Edits to a minibinder against a Mucilaginibacter DUF4142 protein

A phenylalanine stands out among the residues of a helical site on the target, a DUF4142 domain-containing protein from Mucilaginibacter. The sequence used may represent one domain of the protein. All structures and outcomes below were computed, and none has been tested experimentally.

Target sequence: MKKVIYFLSGVALFGFASCMNNKPAKNYNQLVDEATSSFIKQGLEAGQTEIKASKIAETNSKNPRVISFAKMMIADHSQAGDELEKIAINNRVRGEDSISTVHQQNISDLTNLSGNKFDKAYMQMMVADHRDAVKLFTEATKNQNEDILKFAKKTLPVLQTHLDSANAVSASLK

Starting binder, 78 residues: MPDKEIIYHIAKNIFNRLRNGMDDEIFADHVKFLLDLAGIPEDKREEIIERLMALPPKDYSDEELMEKVMEIIGEVLQ

Here is the predicted structure of the unmutated complex.
Amino acid sequence: MKKVIYFLSGVALFGFASCMNNKPAKNYNQLVDEATSSFIKQGLEAGQTEIKASKIAETNSKNPRVISFAKMMIADHSQAGDELEKIAINNRVRGEDSISTVHQQNISDLTNLSGNKFDKAYMQMMVADHRDAVKLFTEATKNQNEDILKFAKKTLPVLQTHLDSANAVSASLK
Amino acid sequence: MPDKEIIYHIAKNIFNRLRNGMDDEIFADHVKFLLDLAGIPEDKREEIIERLMALPPKDYSDEELMEKVMEIIGEVLQ
């Protein structure tokens, strides 16, 4: 049996890509790349948002459960972000330099809060963001790109734990 | 009694951390937090963490490791 790895170094095949950067391959790649690109960019942006918000929580909260949740957010999203950055490189996707305007506003609003008001707003943001992340990653488990599929399947249980924890901590706040 | 669905998600998170080789201090801190949310008393949390850290994850298949994690949590809760 030939275990020869059939390389698409039939390069010519993918294009002799060459193809001088030409139209047909560009249009097809653009469509496929957009679905994969969109997931990667959204995932990187969401993870950066959670890390930034959680670093604020480490300084603005005095609630031990909120602080412990924030430490978990920083550690887990840093690890997932590192993995997704490798996937981005493999797929020739460049992440955004900054988080979205909406998330920048959410973080700005948090920075001005303290005490119990901060804790409630932060945990509400974490619940909302993780509901969105669970939806995004659930859809990504159906992605044809193997890097995305495997990453989503691995990460989705972690995000579900984050959402459950966020709901529990939020419910414990007065 | 903690909700079985919550316990399962916690166990899955712990399983993923054991597979990925997380730093021992970070692992212990995260597990303590998750077990606190589940309502597990502090002394039982330390027992669960010690038993989990003693597992040799490389010796187990994914199914076996997940079963060990669930077994440790279940035994301490009983």
């Amino acid at each position: 049996m030939k275990k020869v790895i059939y390389f698409l170094s039939g390069v010519a095949l993918f294009g002799f890509a060459s193809c001088m950067n030409n139209k047909p391959a560009k249009n097809y790649n653009q469509l496929v790349d957009e679905a994969t690109s969109s997931f990667i960019k959204q995932g990187l942006e969401a993870g950066q948002t959670e890390i930034k918000a959680s670093k604020i929580a480490e300084t603005n909260s005095k609630n031990p459960r909120v602080i412990s949740f924030a430490k978990m957010m920083i550690a887990d999203h840093s690890q997932a972000g590192d993995e997704l950055e490798k996937i981005a490189i493999n797929n020739r996707v460049r992440g955004e330099d900054s988080i979205s305007t909406v998330h920048q506003q959410n973080i700005s609003d948090l920075t001005n809060l303290s005490g119990n008001k901060f804790d409630k707003a932060y945990m509400q943001m974490m619940v909302a963001d993780h509901r969105d992340a669970v939806k995004l990653f659930t859809e990504a488990t159906k992605n044809q790109n193997e890097d995305i599929l495997k990453f989503a399947k691995k990460t989705l249980p972690v995000l579900q734990t984050h959402l459950d924890s966020a709901n529990a901590v939020s419910a414990s706040l007065k | 009694m903690p909700d079985k669905e919550i316990i399962y998600h916690i166990a899955k998170n712990i399983f993923n951390r054991l597979r990925n080789g997380m730093d021992d201090e970070i692992f212990a801190d995260h597990v303590k937090f998750l077990l606190d949310l589940a309502g597990i008393p502090e002394d039982k949390r330390e027992e669960i963490i010690e038993r989990l850290m003693a597992l040799p994850p490389k010796d187990y298949s994914d199914e076996e490791l997940m079963e060990k994690v669930m077994e440790i949590i279940g035994e301490v809760l009983q």

Each trial was compared with the template, meaning the best design up to that point. All edits were made in the binder.

Trial 1 tested A28K+D29R+R45Y, and the verdict was a predicted gain in binding. The starting design could not be placed reliably on the target. In the variant, Arg29 in binder helix 2 lay against target Ala75 and formed a salt bridge with Asp76, a carboxylate that the original aspartate might have repelled. Lys28 in helix 2 and Tyr45 in helix 3 made no consistent target contact. The charge reversal was a plausible cause, but it was not tested alone. All three edits entered the template.

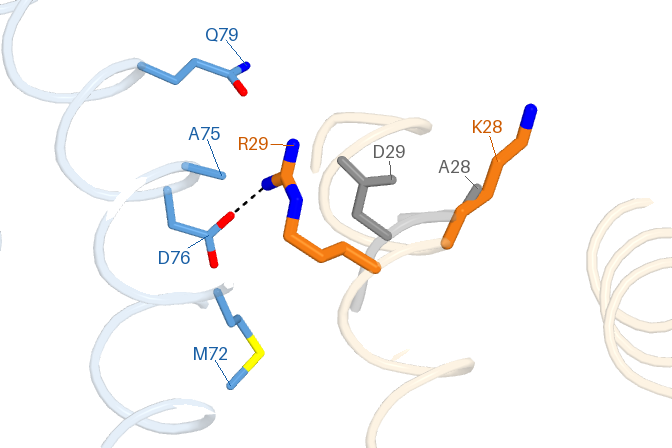
D29R and A28K near target Met72, Ala75, Asp76 and Gln79, with the old binder laid onto the new pose, old side chains in gray, new ones in orange and target residues in blue. Dashes in these pictures mark polar contacts in a single prediction; the discussion ignores those that don't recur across predictions.

In trial 2, F33L appeared to leave the modelled binder much worse at binding. Phe33 in helix 2 had rested on a largely nonpolar patch formed by target Ser68, Phe69, Met72, Ser165 and Val169. With leucine, no reliable pose emerged. The smaller side chain probably could not cover this surface as the aromatic ring had. Phe33 was retained.

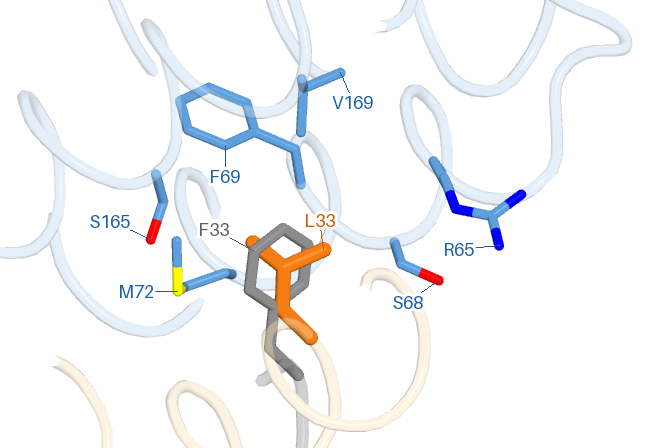
F33L beside target Ser68, Phe69, Met72, Ser165 and Val169.

With H9R in trial 3, affinity was expected to hold about steady. His9 in helix 1 had leaned on target Asp164. Arginine kept that contact and added a hydrogen bond to the Asp164 backbone, while binder Ile26 picked up a contact with target Asp76. These additions brought no evident benefit, and the template was unchanged.

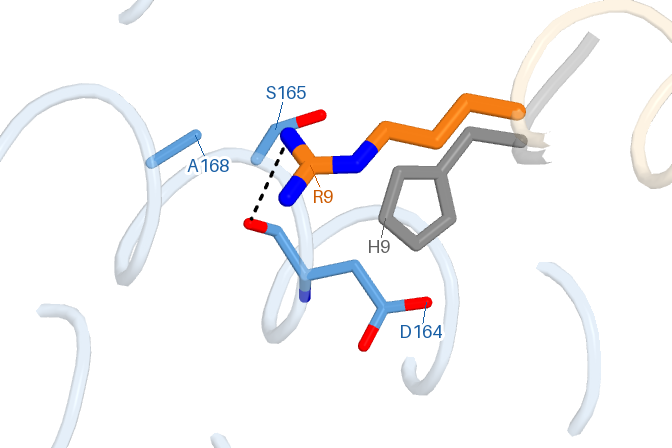
H9R beside target Asp164, Ser165 and Ala168.

The predicted binding outcome for N16S+F33N in trial 4 was a large loss. Asn16 in helix 1 had touched target Pro157, and Phe33 had covered the patch around target Phe69. The variant had no dependable pose. A small polar amide seemed a poor substitute for the ring, although a contribution from Ser16 could not be excluded. Neither edit was kept.

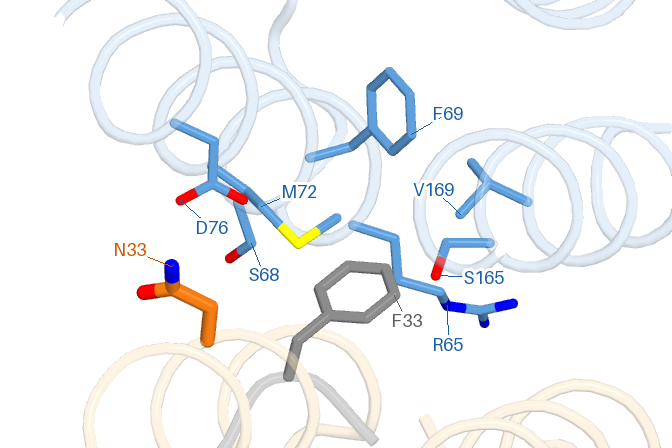
F33N among target Ser68, Phe69, Met72, Ser165 and Val169.

What H9I did in trial 5 was greatly boost predicted binding. Isoleucine sat against target Asp164, as histidine had, and the contact changes arose elsewhere. Binder Asn13 reached target Thr161, binder His30 went from resting on Thr161 to hydrogen bonding with it, and binder Leu37 reached target Val169. Isoleucine may have fitted this spot in a way that seated both helices better. It became part of the template.

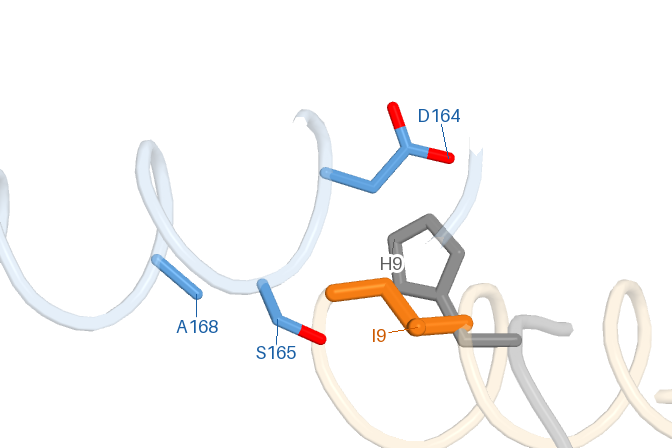
H9I beside target Asp164, Ser165 and Ala168.

Trial 6 tested I9V, and the verdict was a large predicted loss. Valine still met target Asp164, so the contacts did not explain the result. Valine is branched and nonpolar like isoleucine but one carbon shorter, which suggested that exact fit mattered more here than nonpolar character alone. Ile9 stayed.

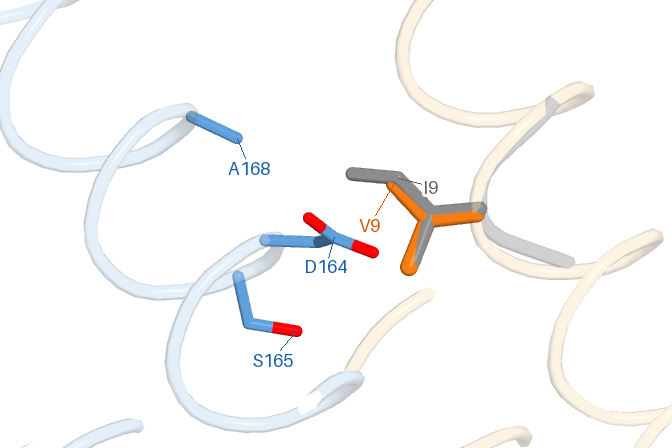
I9V beside target Asp164, Ser165 and Ala168.

In trial 7, R29M+F33I appeared to make the binder far weaker in the model. Arg29 had stretched along target Met72 and Ala75 and paired with Asp76, while Phe33 had occupied the neighbouring nonpolar patch. No trustworthy pose remained. Methionine cannot form a salt bridge and isoleucine lacks the breadth of a ring, so either change could have been responsible. Both were discarded.

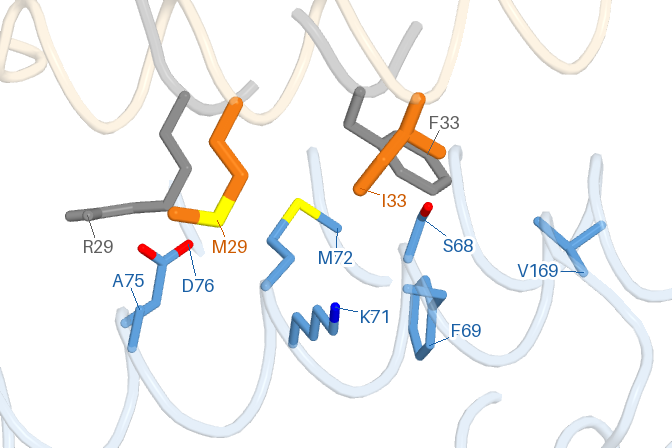
F33I and R29M near target Phe69, Met72, Ala75 and Asp76.

With E5L+N13P+L34D in trial 8, affinity was expected to fall sharply. In helix 1, Glu5 had contacted target Ala168 and Asn13 had contacted Thr161, while Leu34 in helix 2 had only grazed Ser165. The variant could not be positioned with confidence. Proline may have distorted helix 1, and aspartate may have put a charge in a poorly solvated spot, but the effects could not be separated. The template was retained.

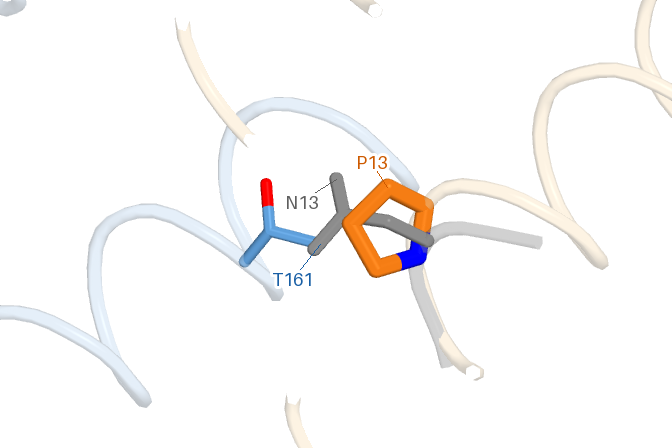
N13P beside target Thr161.

Against the template, the predicted outcome for N20L in trial 9 was a gain. Both the old and the new side chain, at the end of helix 1, rested on target Pro157. The proline ring offers a hydrocarbon surface and no hydrogen bond donor, so leucine probably matched it better than a polar amide did. Leu20 was carried forward.

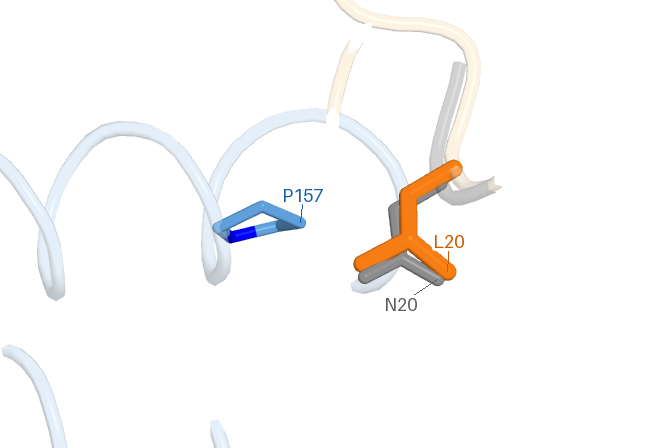
N20L beside target Pro157.

The effect of F33N+L37P in trial 10 was to reduce predicted binding severely. Phe33 had covered the patch around target Phe69, and Leu37, one turn further along helix 2, had lain against target Arg65 and Val169. No reliable pose was found. The pair removed adjacent nonpolar side chains and introduced a residue that tends to break helices, and either could have accounted for the loss. Neither edit was adopted.

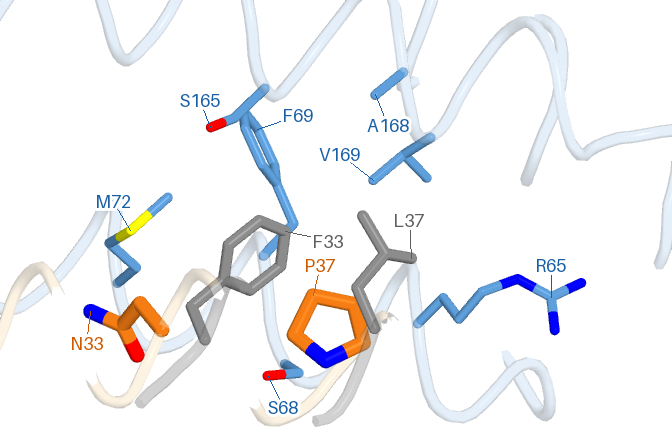
F33N and L37P near target Arg65, Phe69, Met72 and Val169, with the variant laid onto the earlier design's pose.

Trial 11 tested L37K alone, and the verdict was a large predicted loss. The leucine had fitted against target Arg65 and Val169, whereas the lysine variant had no dependable placement. A positive charge was probably unwelcome between an arginine and a nonpolar valine. Leu37 remained in the template.

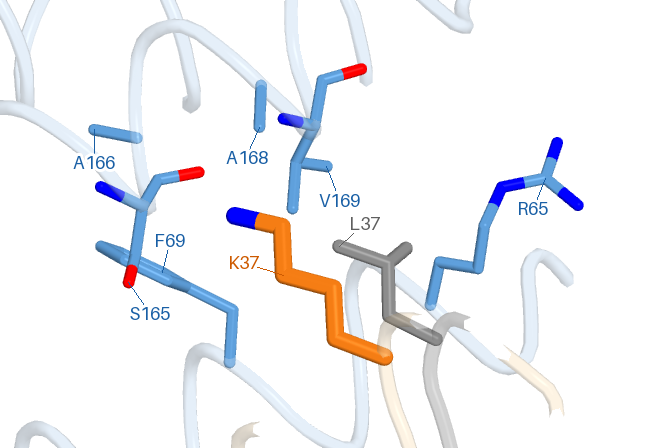
L37K near target Arg65, Phe69 and Val169, with the variant laid onto the earlier design's pose.

In trial 12, E5K+I26L+L34F appeared to leave the modelled binder much poorer at binding. Lys5 did not maintain the contact that Glu5 had made with target Ala168. In helix 2, Leu26 kept target Val158 but lost Gln79, while the bulkier Phe34 pressed on Thr161 and Ser165. Binder His30 also came to rest on Thr161, but binder Asn13, Met22 and Arg29 lost touch with target Thr161, Val158 and Met72, respectively. These scattered losses suggested a shifted pose, which could not be assigned to one edit. None was kept.

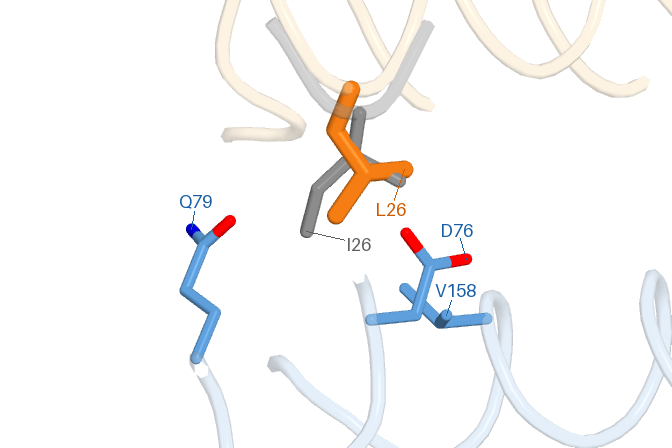
I26L near target Asp76, Gln79 and Val158.

With R29T in trial 13, affinity was expected to drop steeply. Arginine had spanned target Met72 and Ala75 to form its salt bridge with Asp76, and the threonine variant gave no reliable pose. Short and uncharged, threonine presumably supplied neither the reach nor the charge pairing. This single edit showed that the template depended on Arg29, which was retained.

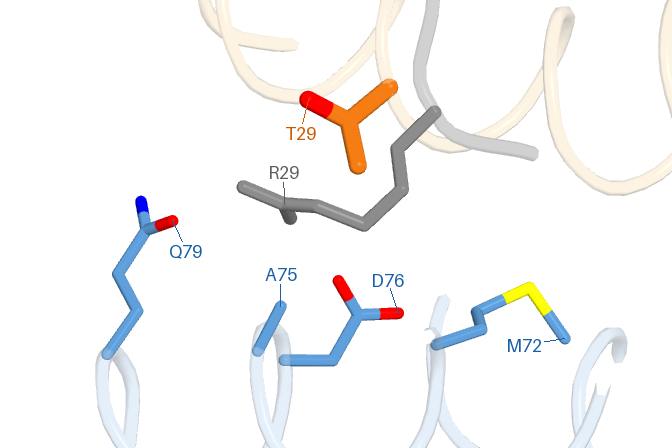
R29T near target Met72, Ala75 and Asp76, with the variant laid onto the earlier design's pose.

The predicted outcome for F33L, applied to the updated template in trial 14, was a large loss. This time a pose was obtained. Leucine kept target Phe69, Met72 and Val169 but no longer reached Ser68 or Ser165. Binder Asp36 gained a salt bridge and a backbone hydrogen bond with target Arg65, while binder Glu5, Ile26 and Arg29 parted from target Ala168, Gln79 and Met72, respectively. The new polar contacts apparently could not offset the reduced packing, and Phe33 stayed.

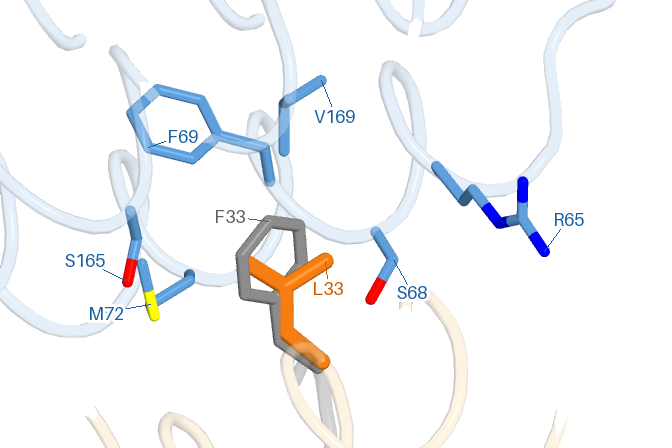
F33L among target Arg65, Ser68, Phe69, Met72, Ser165 and Val169, with the old binder laid onto the new pose.

What N16F+M70E did in trial 15 was improve predicted binding. Asn16 had touched only target Pro157, whereas phenylalanine extended across Pro157 and Gln160. Position 70 in helix 4 had no lasting target contact before or after. Binder Met22 gained target Pro157, binder His30 gained Val158, and binder Asn13 formed a hydrogen bond to Thr161 as His30 lost its own. Wider coverage by the ring was a likely explanation, although the edits were not tested separately. Both joined the template.

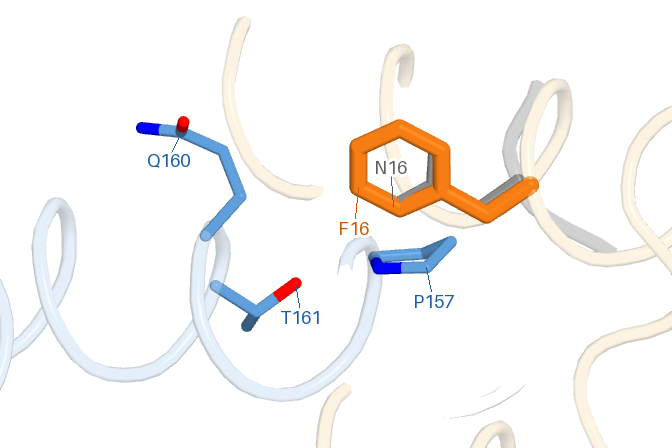
N16F beside target Pro157, Gln160 and Thr161.

Trial 16 tested I9H+M22Q+D23M, and the verdict was a large predicted loss. Ile9 had rested on target Asp164. In the loop between helices 1 and 2, Met22 had covered target Pro157 and Val158, and Asp23 had hydrogen bonded to Gln79. The variant could not be placed reliably. It reversed the favorable H9I edit, made a nonpolar contact polar and removed a carboxylate, any of which could have contributed. The template was unchanged.

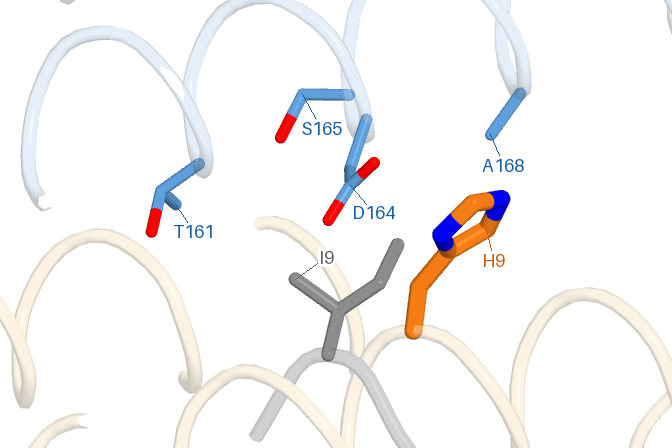
I9H near target Thr161, Asp164, Ser165 and Ala168.

In trial 17, N13P alone appeared to leave the binder far weaker in the model. Proline still touched target Thr161 but lacked the hydrogen bond that asparagine had made. Binder Lys12 gained packing against target Asp164, while binder His30 and Leu37 lost target Val158 and Val169, respectively. The missing bond, strain in helix 1 or both may have unsettled the interface. Asn13 was retained.

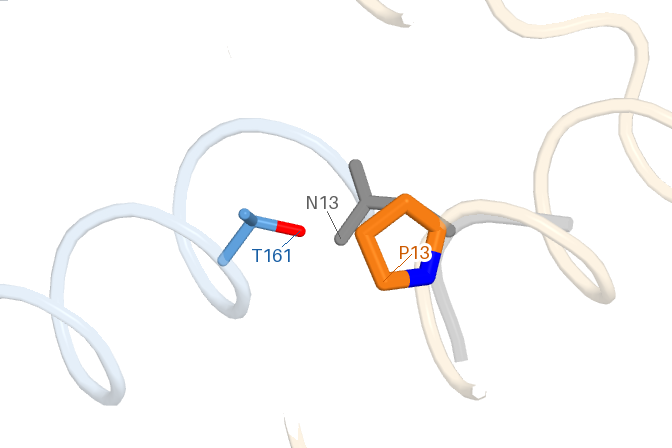
N13P next to target Thr161.

The best design overall came from trial 15 and carried H9I+N16F+N20L+A28K+D29R+R45Y+M70E. Its predicted binding was far better than that of the starting design, and its interface was modelled with confidence.

Final binder: MPDKEIIYIIAKNIFFRLRLGMDDEIFKRHVKFLLDLAGIPEDKYEEIIERLMALPPKDYSDEELMEKVEEIIGEVLQ

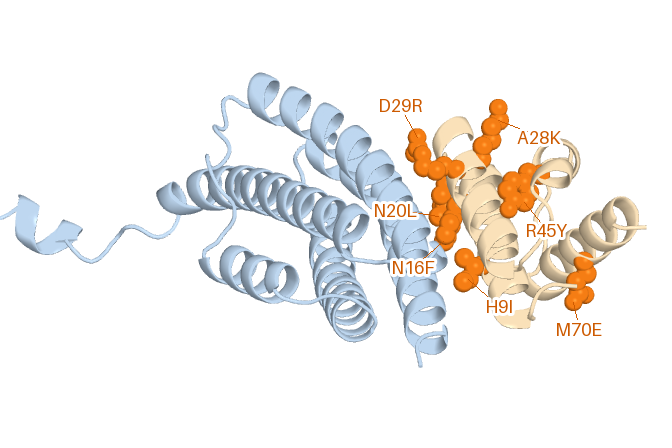
The whole final complex, with the target in pale blue, the binder in pale orange and side chains that differ from the start as orange spheres.

The predictions favored an interface carried by binder helices 1 and 2 and their connecting loop. Helix 2 needed the broad ring of Phe33 against target Ser68, Phe69, Met72 and Ser165, nonpolar Leu37 against Arg65 and Val169, and long, positive Arg29 paired with Asp76. On helix 1, the favored side chains were isoleucine at position 9 against target Asp164, asparagine at 13 bonded to Thr161, leucine at 20 on Pro157 and, less certainly, phenylalanine at 16 over Pro157 and Gln160.

Supporting contacts, none tested in isolation, joined binder Glu5 to target Ala168, Met22 to Pro157 and Val158, and Ile26 to Gln79 and Val158. Binder Lys12 formed a salt bridge with target Asp164, while binder Asp23 and His30 hydrogen bonded to Gln79 and Asp76, respectively. The predictions argued against smaller side chains at binder position 33, a short neutral one at 29, lysine at 37, valine at 9 and proline at 13. They favored close-fitting nonpolar side chains alongside well-placed polar pairs, and additional polar contacts did not compensate for lost packing.